Student: The target is the Type ISP restriction-modification enzyme LLaBIII C-terminal specificity domain-containing protein, from bacteria.

Target sequence: MAALIWMHTLAIGYSPDYLEENADGIRENFPRIPLPNSKDLLISSANLGRKVSLLLDTETKVECVTTGTIHPNLRCIAVTSRVDGGKLNPDKDLALTARWGFAGKEGVTMPGKGRIQERAYNSQELQVVSDLDQALLGATTRDIYLNEVAYWKNIPERVWDYMIGGYQVIKKWLSYREEPLLGRPLKREEVQEVSHMARRIAAILILEPELNENYELVKQATYNWSSPSS

Starting minibinder: SEEEERELREMAITLGAMYVYLQRAPDDEELFEEKKDLFFEILDELEERGGVDDEEAEEIREAYRRLARRFRRAAREVEREARRRR

Predicted structure:
């Protein structure tokens, strides 16, 4: 019972409609999460919560998102690329120097604006990203530069703008790793981690209609804490 | 009892609400540490009263540890940068 409720709260907490409707309660540290009055609805909600939990857990690989045969609409996201079209040279191309972070006062890292090329999706991307996917990921995409030579190709608008903990997830990760701050280039694994973060976020965004639908169903069938009427 | 079941459900929702809040709140180690004690008090009581089994309780603890590593990592990066300035 409690573990189902635990996963259910994660499904509700990642519903964009819930977050918008309940912003004040969340800010006050007393968020109200509706509990469904049906076990079947609780189980279906908890299953969505487990999907979200797996996507959020950066220490666990997710089949078809970060490992295995990656879904084509995700595989085209955050593709490591060179400006000249060749392959990245891991010995020379991995220093993060596109102005993502700076040293501030008292050891505080200050985020920079970074180098971004906003654009429409190209023809290859449109072959695997459906109209529905574009509605969920954003109307535009962007190339996010690692340095003058290398970039992550195709980080969609809503993936780039995605926030957890009050910060843009990908931008925050980059802001700590500018070469003067980090003292070294990125490792190949760290460059791949950006691709994985982008694909996890895209998967969450694609799940959002189901999360909103679940929230709506739960609101209509909420457990009544104060006054059960027979 | 029906009252006991209601209390267990309320405890479980409170844990979930705290987890969602901490995932989405700004990085604030003082706030995180303040909520840590309450989180584990509730989880321990839930476990003692049979609201979760051992496997479920361990899953919840591991979720929290992953979240805690997020805050600890950010703090270490700030301190490392400060040492380079001395």
């Amino acid at each position: 019972m409690a573990a189902l409720i635990w996963m259910h709260t994660l499904a509700i907490g990642y519903s964009p409609d819930y977050l918008e409707e309940n912003a004040d309660g969340i800010r006050e540290n007393f968020p109200r999460i509706p509990l469904p009055n049906s076990k079947d609805l609780l189980i279906s909600s908890a299953n969505l919560g487990r999907k979200v939990s797996l996507l959020l857990d950066t220490e666990t690989k997710v089949e078809c998102v970060t490992t295995g045969t990656i879904h084509p609409n995700l595989r085209c996201i955050a593709v490591t690329s060179r400006v000249d079209g060749g392959k990245l040279n891991p010995d020379k191309d991995l220093a993060l120097t596109a102005r993502w972070g700076f040293a501030g006062k008292e050891g505080v890292t200050m985020p920079g604006k970074g180098r971004i090329q906003e654009r429409a999706y190209n023809s290859q991307e449109l072959q695997v990203v459906s109209d529905l996917d574009q509605a969920l990921l954003g109307a535009t995409t962007r190339d996010i530069y690692l340095n003058e030579v290398a970039y992550w190709k195709n980080i969609p608008e809503r993936v780039w703008d995605y926030m957890i903990g009050g910060y843009q997830v990908i931008k925050k990760w980059l802001s700590y790793r500018e070469e003067p701050l980090l003292g070294r280039p990125l490792k190949r694994e760290e460059v791949q981690e950006v691709s994985h973060m982008a694909r996890r976020i895209a998967a969450i965004l694609i799940l959002e209609p189901e999360l909103n639908e679940n929230y709506e169903l739960v609101k209509q069938a909420t457990y009544n804490w104060s006054s059960p009427s027979s | 009892s029906e009252e006991e079941e209601r209390e267990l459900r309320e405890m479980a929702i409170t844990l979930g609400a705290m987890y969602v809040y901490l995932q989405r709140a700004p990085d604030d180690e003082e706030l995180f540490e303040e909520k840590k004690d309450l989180f584990f008090e509730i989880l321990d009581e839930l476990e003692e009263r049979g609201g979760v089994d051992d496997e479920e309780a361990e899953e919840i603890r591991e979720a929290y540890r992953r979240l805690a590593r997020r805050f600890r990592r950010a703090a270490r990066e700030v301190e490392r940068e400060a040492r380079r300035r001395r």

Tutor: All structures and outcomes here are computed predictions, with no measurements behind them.

Student: Does V78A damage binding?

Tutor: It doesn't; predicted binding improves, and this variant becomes the incumbent. Neither valine nor alanine at this helix 3 position holds a steady target contact. Nearby, binder Glu81 gains packing against target Val108 and Thr109. Binder Arg24 also reaches target Tyr14, while binder Asp27 leaves target Tyr167. Any benefit of the smaller side chain seems indirect.

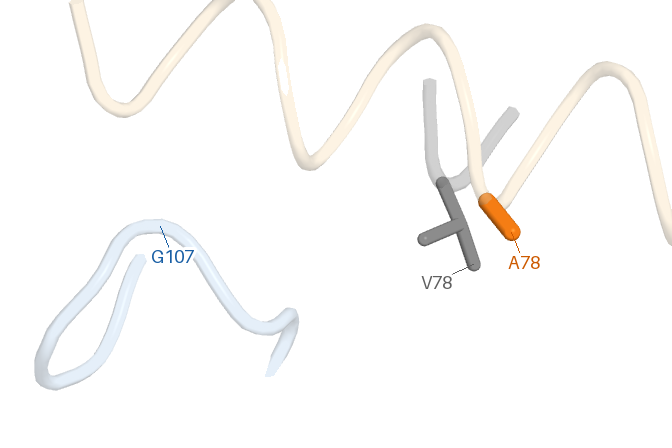
V78A near target Gly107, with the old side chain gray, the new one orange and the target blue. In every panel, a dashed line is a polar contact in that particular model; the text follows the consensus of the predictions, so the two can differ.

Student: Suppose someone swaps in E56R. Is that an upgrade?

Tutor: No, a large predicted downgrade. Both side chains rest against target Ala3 from helix 3. Elsewhere, binder Arg9 loses target Leu35, and binder Glu62 approaches the like-charged target Glu59. Repulsion may contribute, but the local contact doesn't explain the drop.

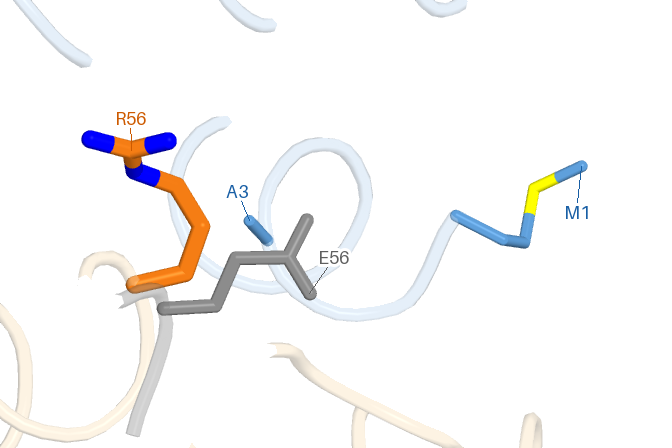
E56R beside target Met1 and Ala3.

Student: Is R66N likely to gain or lose affinity?

Tutor: It is predicted to lose a great deal. Binder Arg66, on helix 3, packs against target Asp57 and forms a salt bridge with it. The shorter, neutral asparagine offers only a hydrogen bond. The binder shifts, and its Arg69 also loses a bridge to target Glu59, suggesting that this acidic patch needs reach and positive charge.

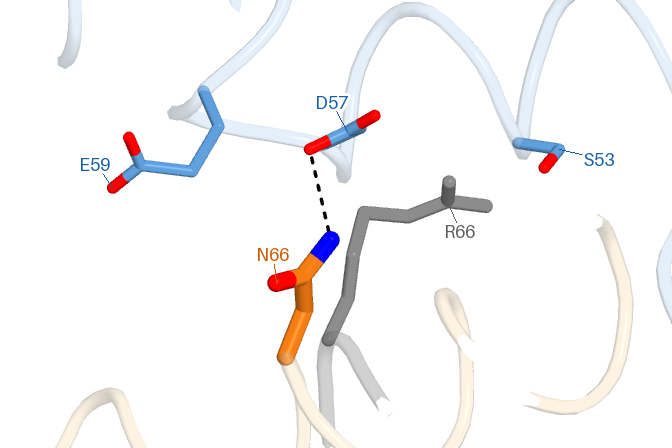
R66N with target Ser53, Asp57 and Glu59.

Student: Does Y19D/R66H/E81R improve complementarity?

Tutor: No, modelled binding worsens sharply, with no reliable placement of the binder. In the incumbent, Tyr19 on helix 1 covers target Trp6 and Leu10, Arg66 pairs with target Asp57, and Glu81 hydrogen-bonds to target Thr109. Putting a charge against a hydrophobic patch is plausibly costly, but no single mutation can be blamed.

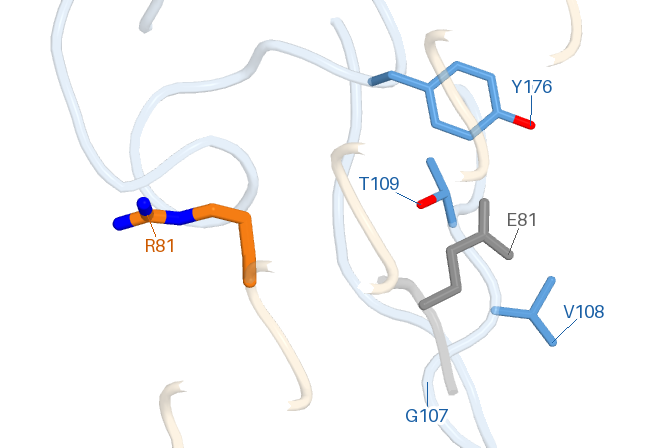
E81R, laid onto the earlier pose, with target Gly107, Val108, Thr109 and Tyr176.

Student: Is binding enhanced by E3R/R69N/R84K?

Tutor: No, it is predicted to be greatly diminished. Binder position 3, on helix 1, has no lasting contact either way. On helix 3, Arg69 bridges to target Glu59, and Arg84 hydrogen-bonds to target Thr109 and the Leu181 backbone. Their replacements keep none of this, and the pose shifts. Either loss could matter.

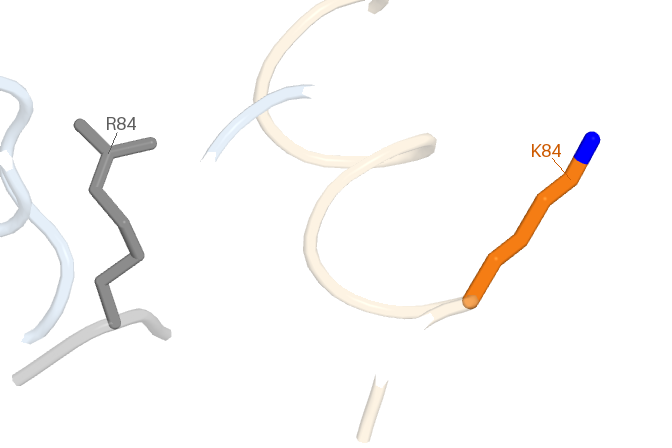
R84K, with the old binder laid onto the new pose and no target residue close enough to draw.

Student: How does R69L compare with the incumbent?

Tutor: It is expected to underperform badly. Leucine gives up both the packing and the salt bridge with target Glu59. The binder resettles, making new hydrophobic contacts such as its Leu67 against target Leu56, but these apparently cannot replace the charge pair.

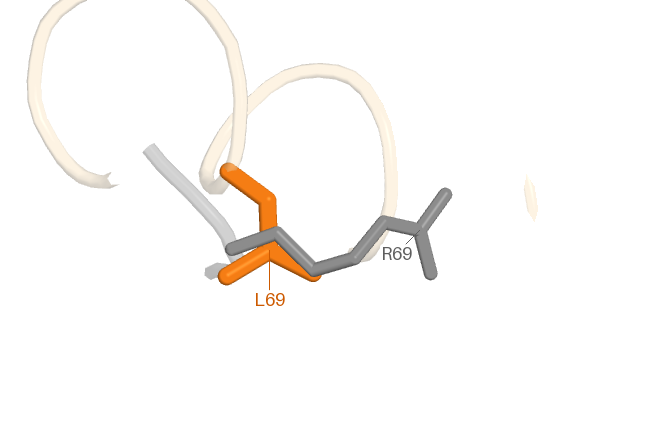
R69L, with the old binder overlaid on the new pose and no target residue within drawing range.

Student: Does I13L/R70I/E81Q damage binding?

Tutor: It does; predicted binding suffers. On helix 1, leucine at 13 keeps target Ile5 and Trp225 but trades Leu35 for Ile33. Binder position 70 loses a faint contact with target Ile164. Binder Gln81 only grazes target Leu182, whereas the glutamate hydrogen-bonds to target Thr109. The pose also moves, so the causes are entangled.

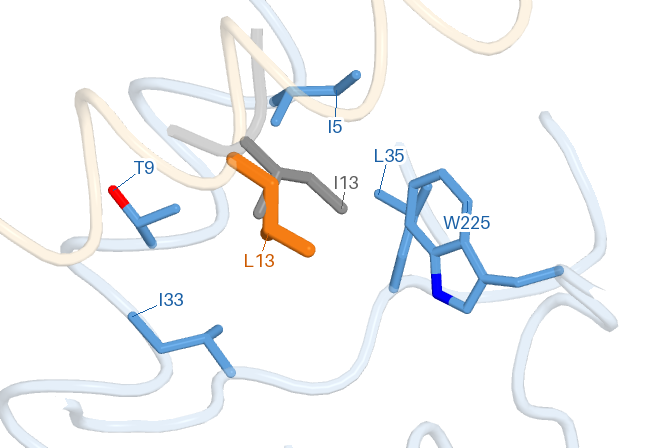
I13L among target Ile5, Thr9, Ile33, Leu35 and Trp225.

Student: Would D27K/L46V/R85H be an upgrade?

Tutor: No, a steep predicted downgrade, with no convincing bound arrangement. The incumbent's loop residue Asp27 pairs with target Lys172, its Leu46 on helix 2 meets target Ala2, and its Arg85 hydrogen-bonds to the backbone of target Glu106. Lysine facing lysine could repel, and the other two replacements may fall short of their partners.

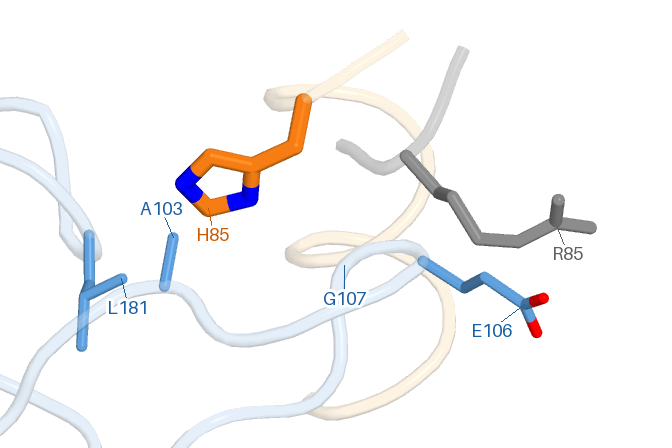
R85H with target Ala103, Glu106, Gly107 and Leu181.

Student: Should Y21E/D27Q/I60V gain or lose affinity?

Tutor: A heavy loss is predicted, and the binder's position becomes uncertain. In the incumbent, Tyr21 brushes target Ile26, Ile60 lies against target Trp6, and Asp27 bridges to target Lys172. Adding charge near a nonpolar residue, trimming the packing and neutralizing the bridge could each hurt.

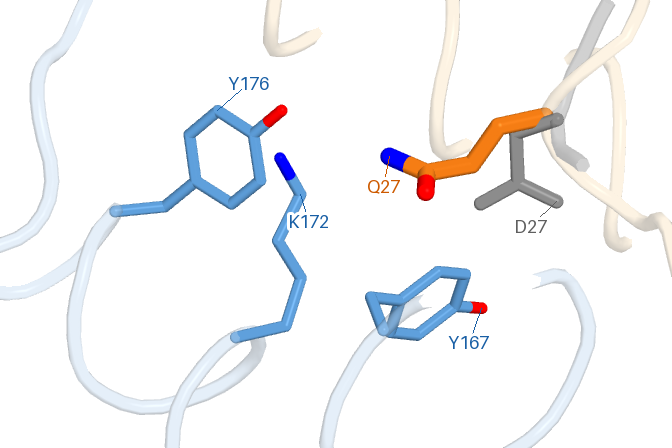
D27Q with target Tyr167, Lys172 and Tyr176.

Student: Does Q23M improve the fit at the interface?

Tutor: No, computed binding is far worse. Binder Gln23, late in helix 1, rests against target Leu56. Methionine might seem a natural partner for leucine, yet no dependable pose emerges, and the contacts don't say why.

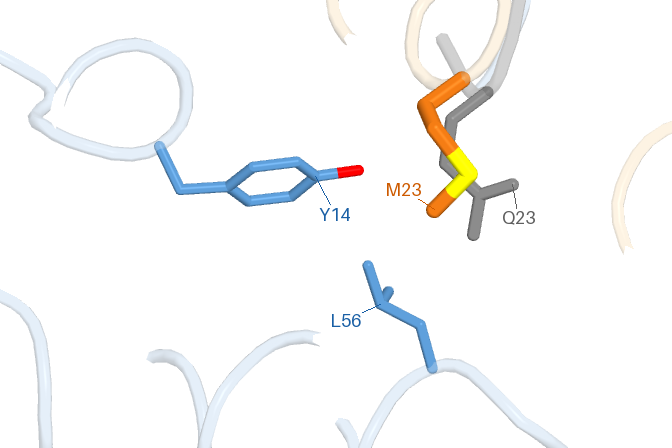
Q23M beside target Tyr14 and Leu56.

Student: Does E77A enhance binding?

Tutor: No, predicted binding is diminished. Binder Glu77, on helix 3, leans on target Tyr176, whereas alanine has no steady partner. Contacts with target Trp225 and Val108 also lapse. Side-chain length probably helps here.

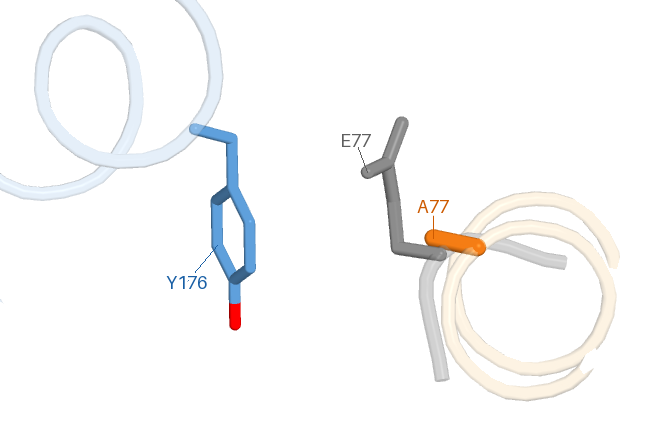
E77A next to target Tyr176.

Student: How does P26S measure up against the incumbent?

Tutor: It is predicted to underperform. Both residues touch target Gly165 from the loop after helix 1, so the contacts offer no explanation. Proline restricts the backbone and may help hold that loop in shape.

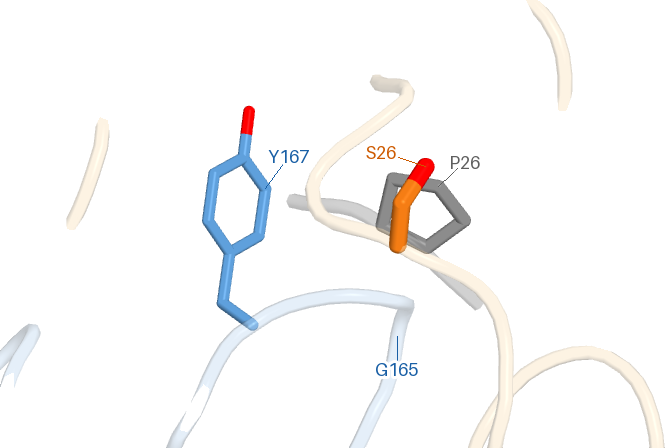
P26S with target Gly165 and Tyr167.

Student: Does G16Y harm binding?

Tutor: It does; predicted binding suffers severely, and no credible complex forms. Binder Gly16, in helix 1, lightly touches target Trp6 and Thr9. Having no side chain probably lets the two helices approach closely, leaving no room for a tyrosine ring.

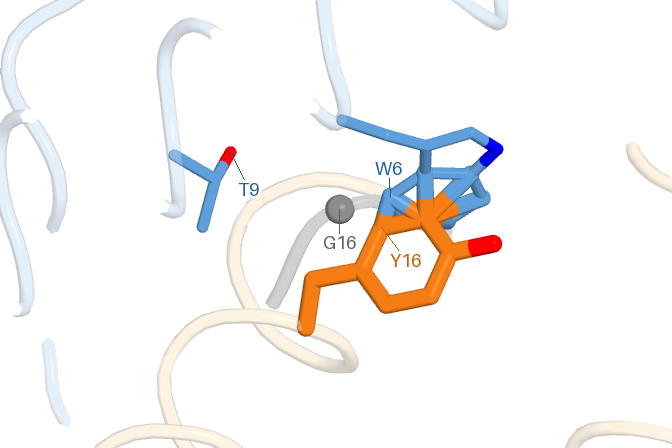
G16Y with target Trp6 and Thr9.

Student: Suppose R9K goes in. Is that an upgrade?

Tutor: Yes, a predicted upgrade, and it joins V78A in the incumbent. Like arginine, this helix 1 lysine lies against target Ile5, Leu35, Tyr223 and Trp225. Elsewhere, binder Tyr21 reaches target Arg27, and binder Arg84 hydrogen-bonds to the backbone of target Gly107. Lysine's smaller charged tip may suit the largely nonpolar surroundings, though the unchanged partners can't establish that.

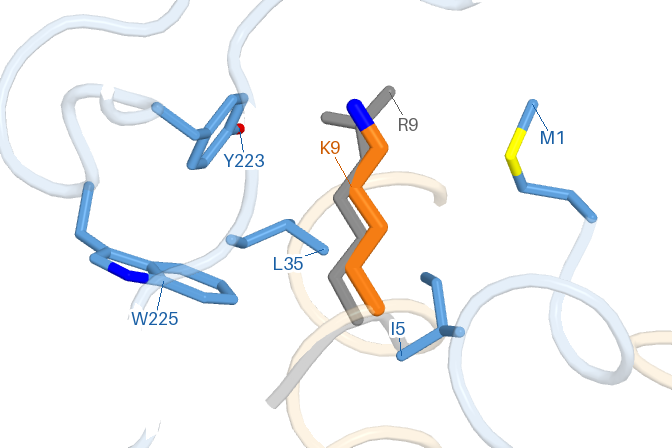
R9K among target Met1, Ile5, Leu35, Tyr223 and Trp225.

Student: Is E10R/Q23L/E81A likely to gain or lose affinity?

Tutor: It is predicted to gain, and all three mutations are carried forward. Binder Arg10 keeps the glutamate's contact with target Trp225. Binder Leu23 keeps target Leu56, a sensible hydrophobic pairing, but drops Tyr14. Binder Ala81 gives up the packing with target Val108 and the hydrogen bonds to Thr109, merely skimming that area. Meanwhile binder Tyr21 gains target Phe30, and binder Arg84 trades target Gly107 for Leu182.

No mutation earns the credit alone. Still, the hydrogen bonds of binder Glu81 are dispensable in this setting, and the Q23M result evidently doesn't rule out every nonpolar residue at 23.

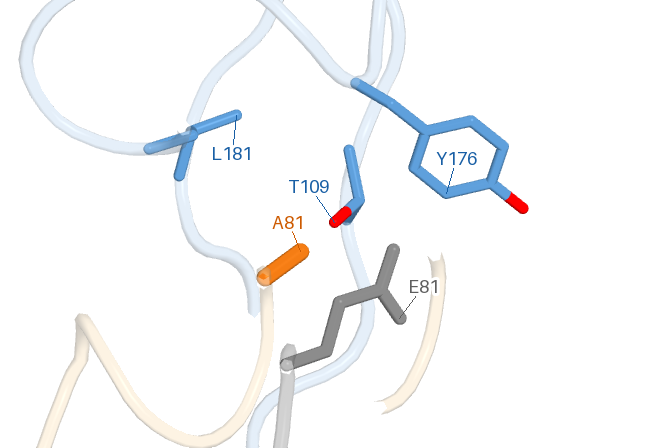
E81A with target Thr109, Tyr176 and Leu181, the old binder laid onto the new pose.

Student: Does I13L on its own improve complementarity?

Tutor: No, modelled binding worsens. Leucine again exchanges target Leu35 for Ile33 while keeping Ile5 and Trp225. New contacts from binder Leu15 and Phe39 to target Trp6 don't compensate. Both variants carrying I13L fall behind, so isoleucine's branching probably fits this site better.

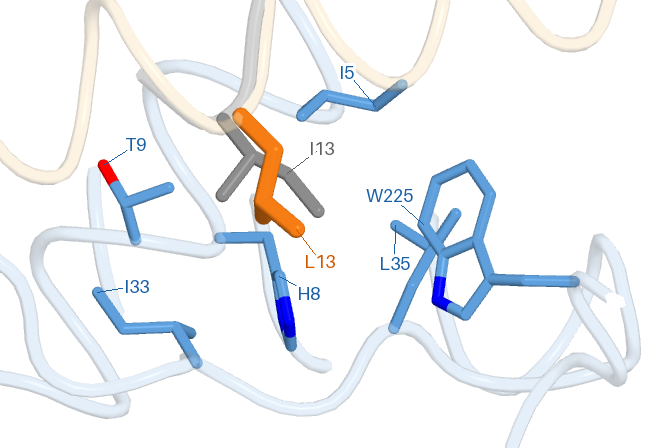
I13L surrounded by target Ile5, His8, Thr9, Ile33, Leu35 and Trp225.

Student: Is binding enhanced by A25G?

Tutor: No, it is predicted to diminish. Either loop residue only brushes target Ile164 and Gly165. Binder Ile13 gains target Ile33, but binder Tyr21, Leu23 and Arg66 lose their packing with target Phe30, Leu56 and Glu59, respectively. Glycine's flexibility may loosen the end of helix 1.

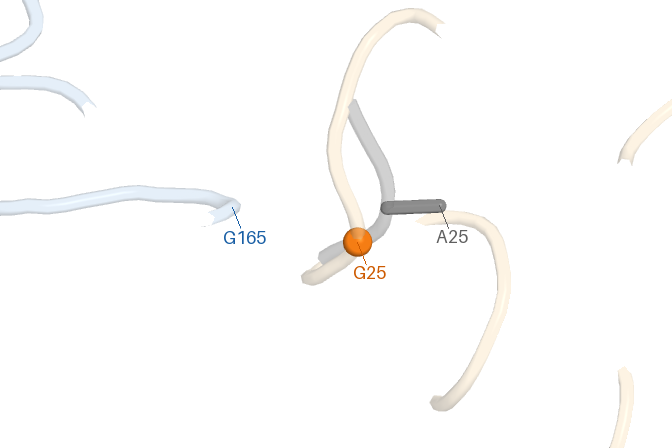
A25G near target Gly165.

Student: Which design is best overall?

Tutor: The R9K/E10R/Q23L/V78A/E81A variant, which has a confidently modelled interface and is predicted to bind far better than the start.

Final sequence: SEEEERELKRMAITLGAMYVYLLRAPDDEELFEEKKDLFFEILDELEERGGVDDEEAEEIREAYRRLARRFRRAAREAERAARRRR

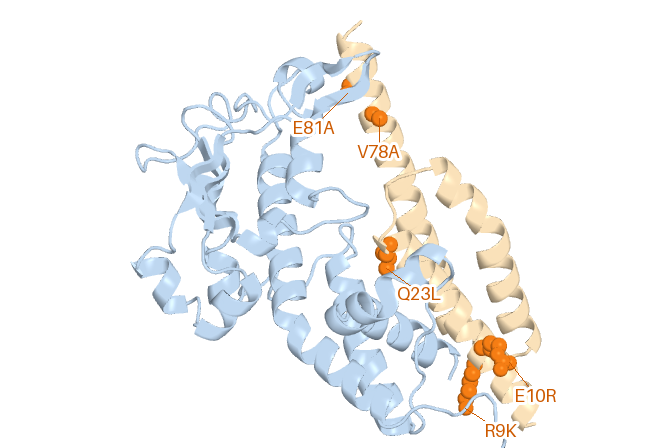
The final complex, with the target pale blue, the binder pale orange and the side chains that differ from the start as orange spheres.

Student: So what does this target want from a binder?

Tutor: The predictions favor a helix 1 that fits closely against nonpolar surface. That means lysine at binder position 9 and isoleucine at 13 against target Ile5, Leu35 and Trp225, with tiny Gly16 and aromatic Tyr19 facing target Trp6. Binder Leu23 against target Leu56 also serves, though it is supported only in combination. In the following loop, they favor keeping Ala25 and Pro26, and probably Asp27 opposite target Lys172.

On helix 3, they favor long, positive arginines at 66 and 69 for target Asp57 and Glu59, and glutamate at 77, which ends up paired with target Arg177. Alanine suits binder position 78 and is acceptable at 81. Binder Arg84 and Arg85 add contacts, though neither is tested alone.

The predictions argue against bulk at binder position 16, leucine at 13, methionine at 23, arginine at 56, a more flexible loop, and short or neutral replacements for the arginines facing the acidic patch.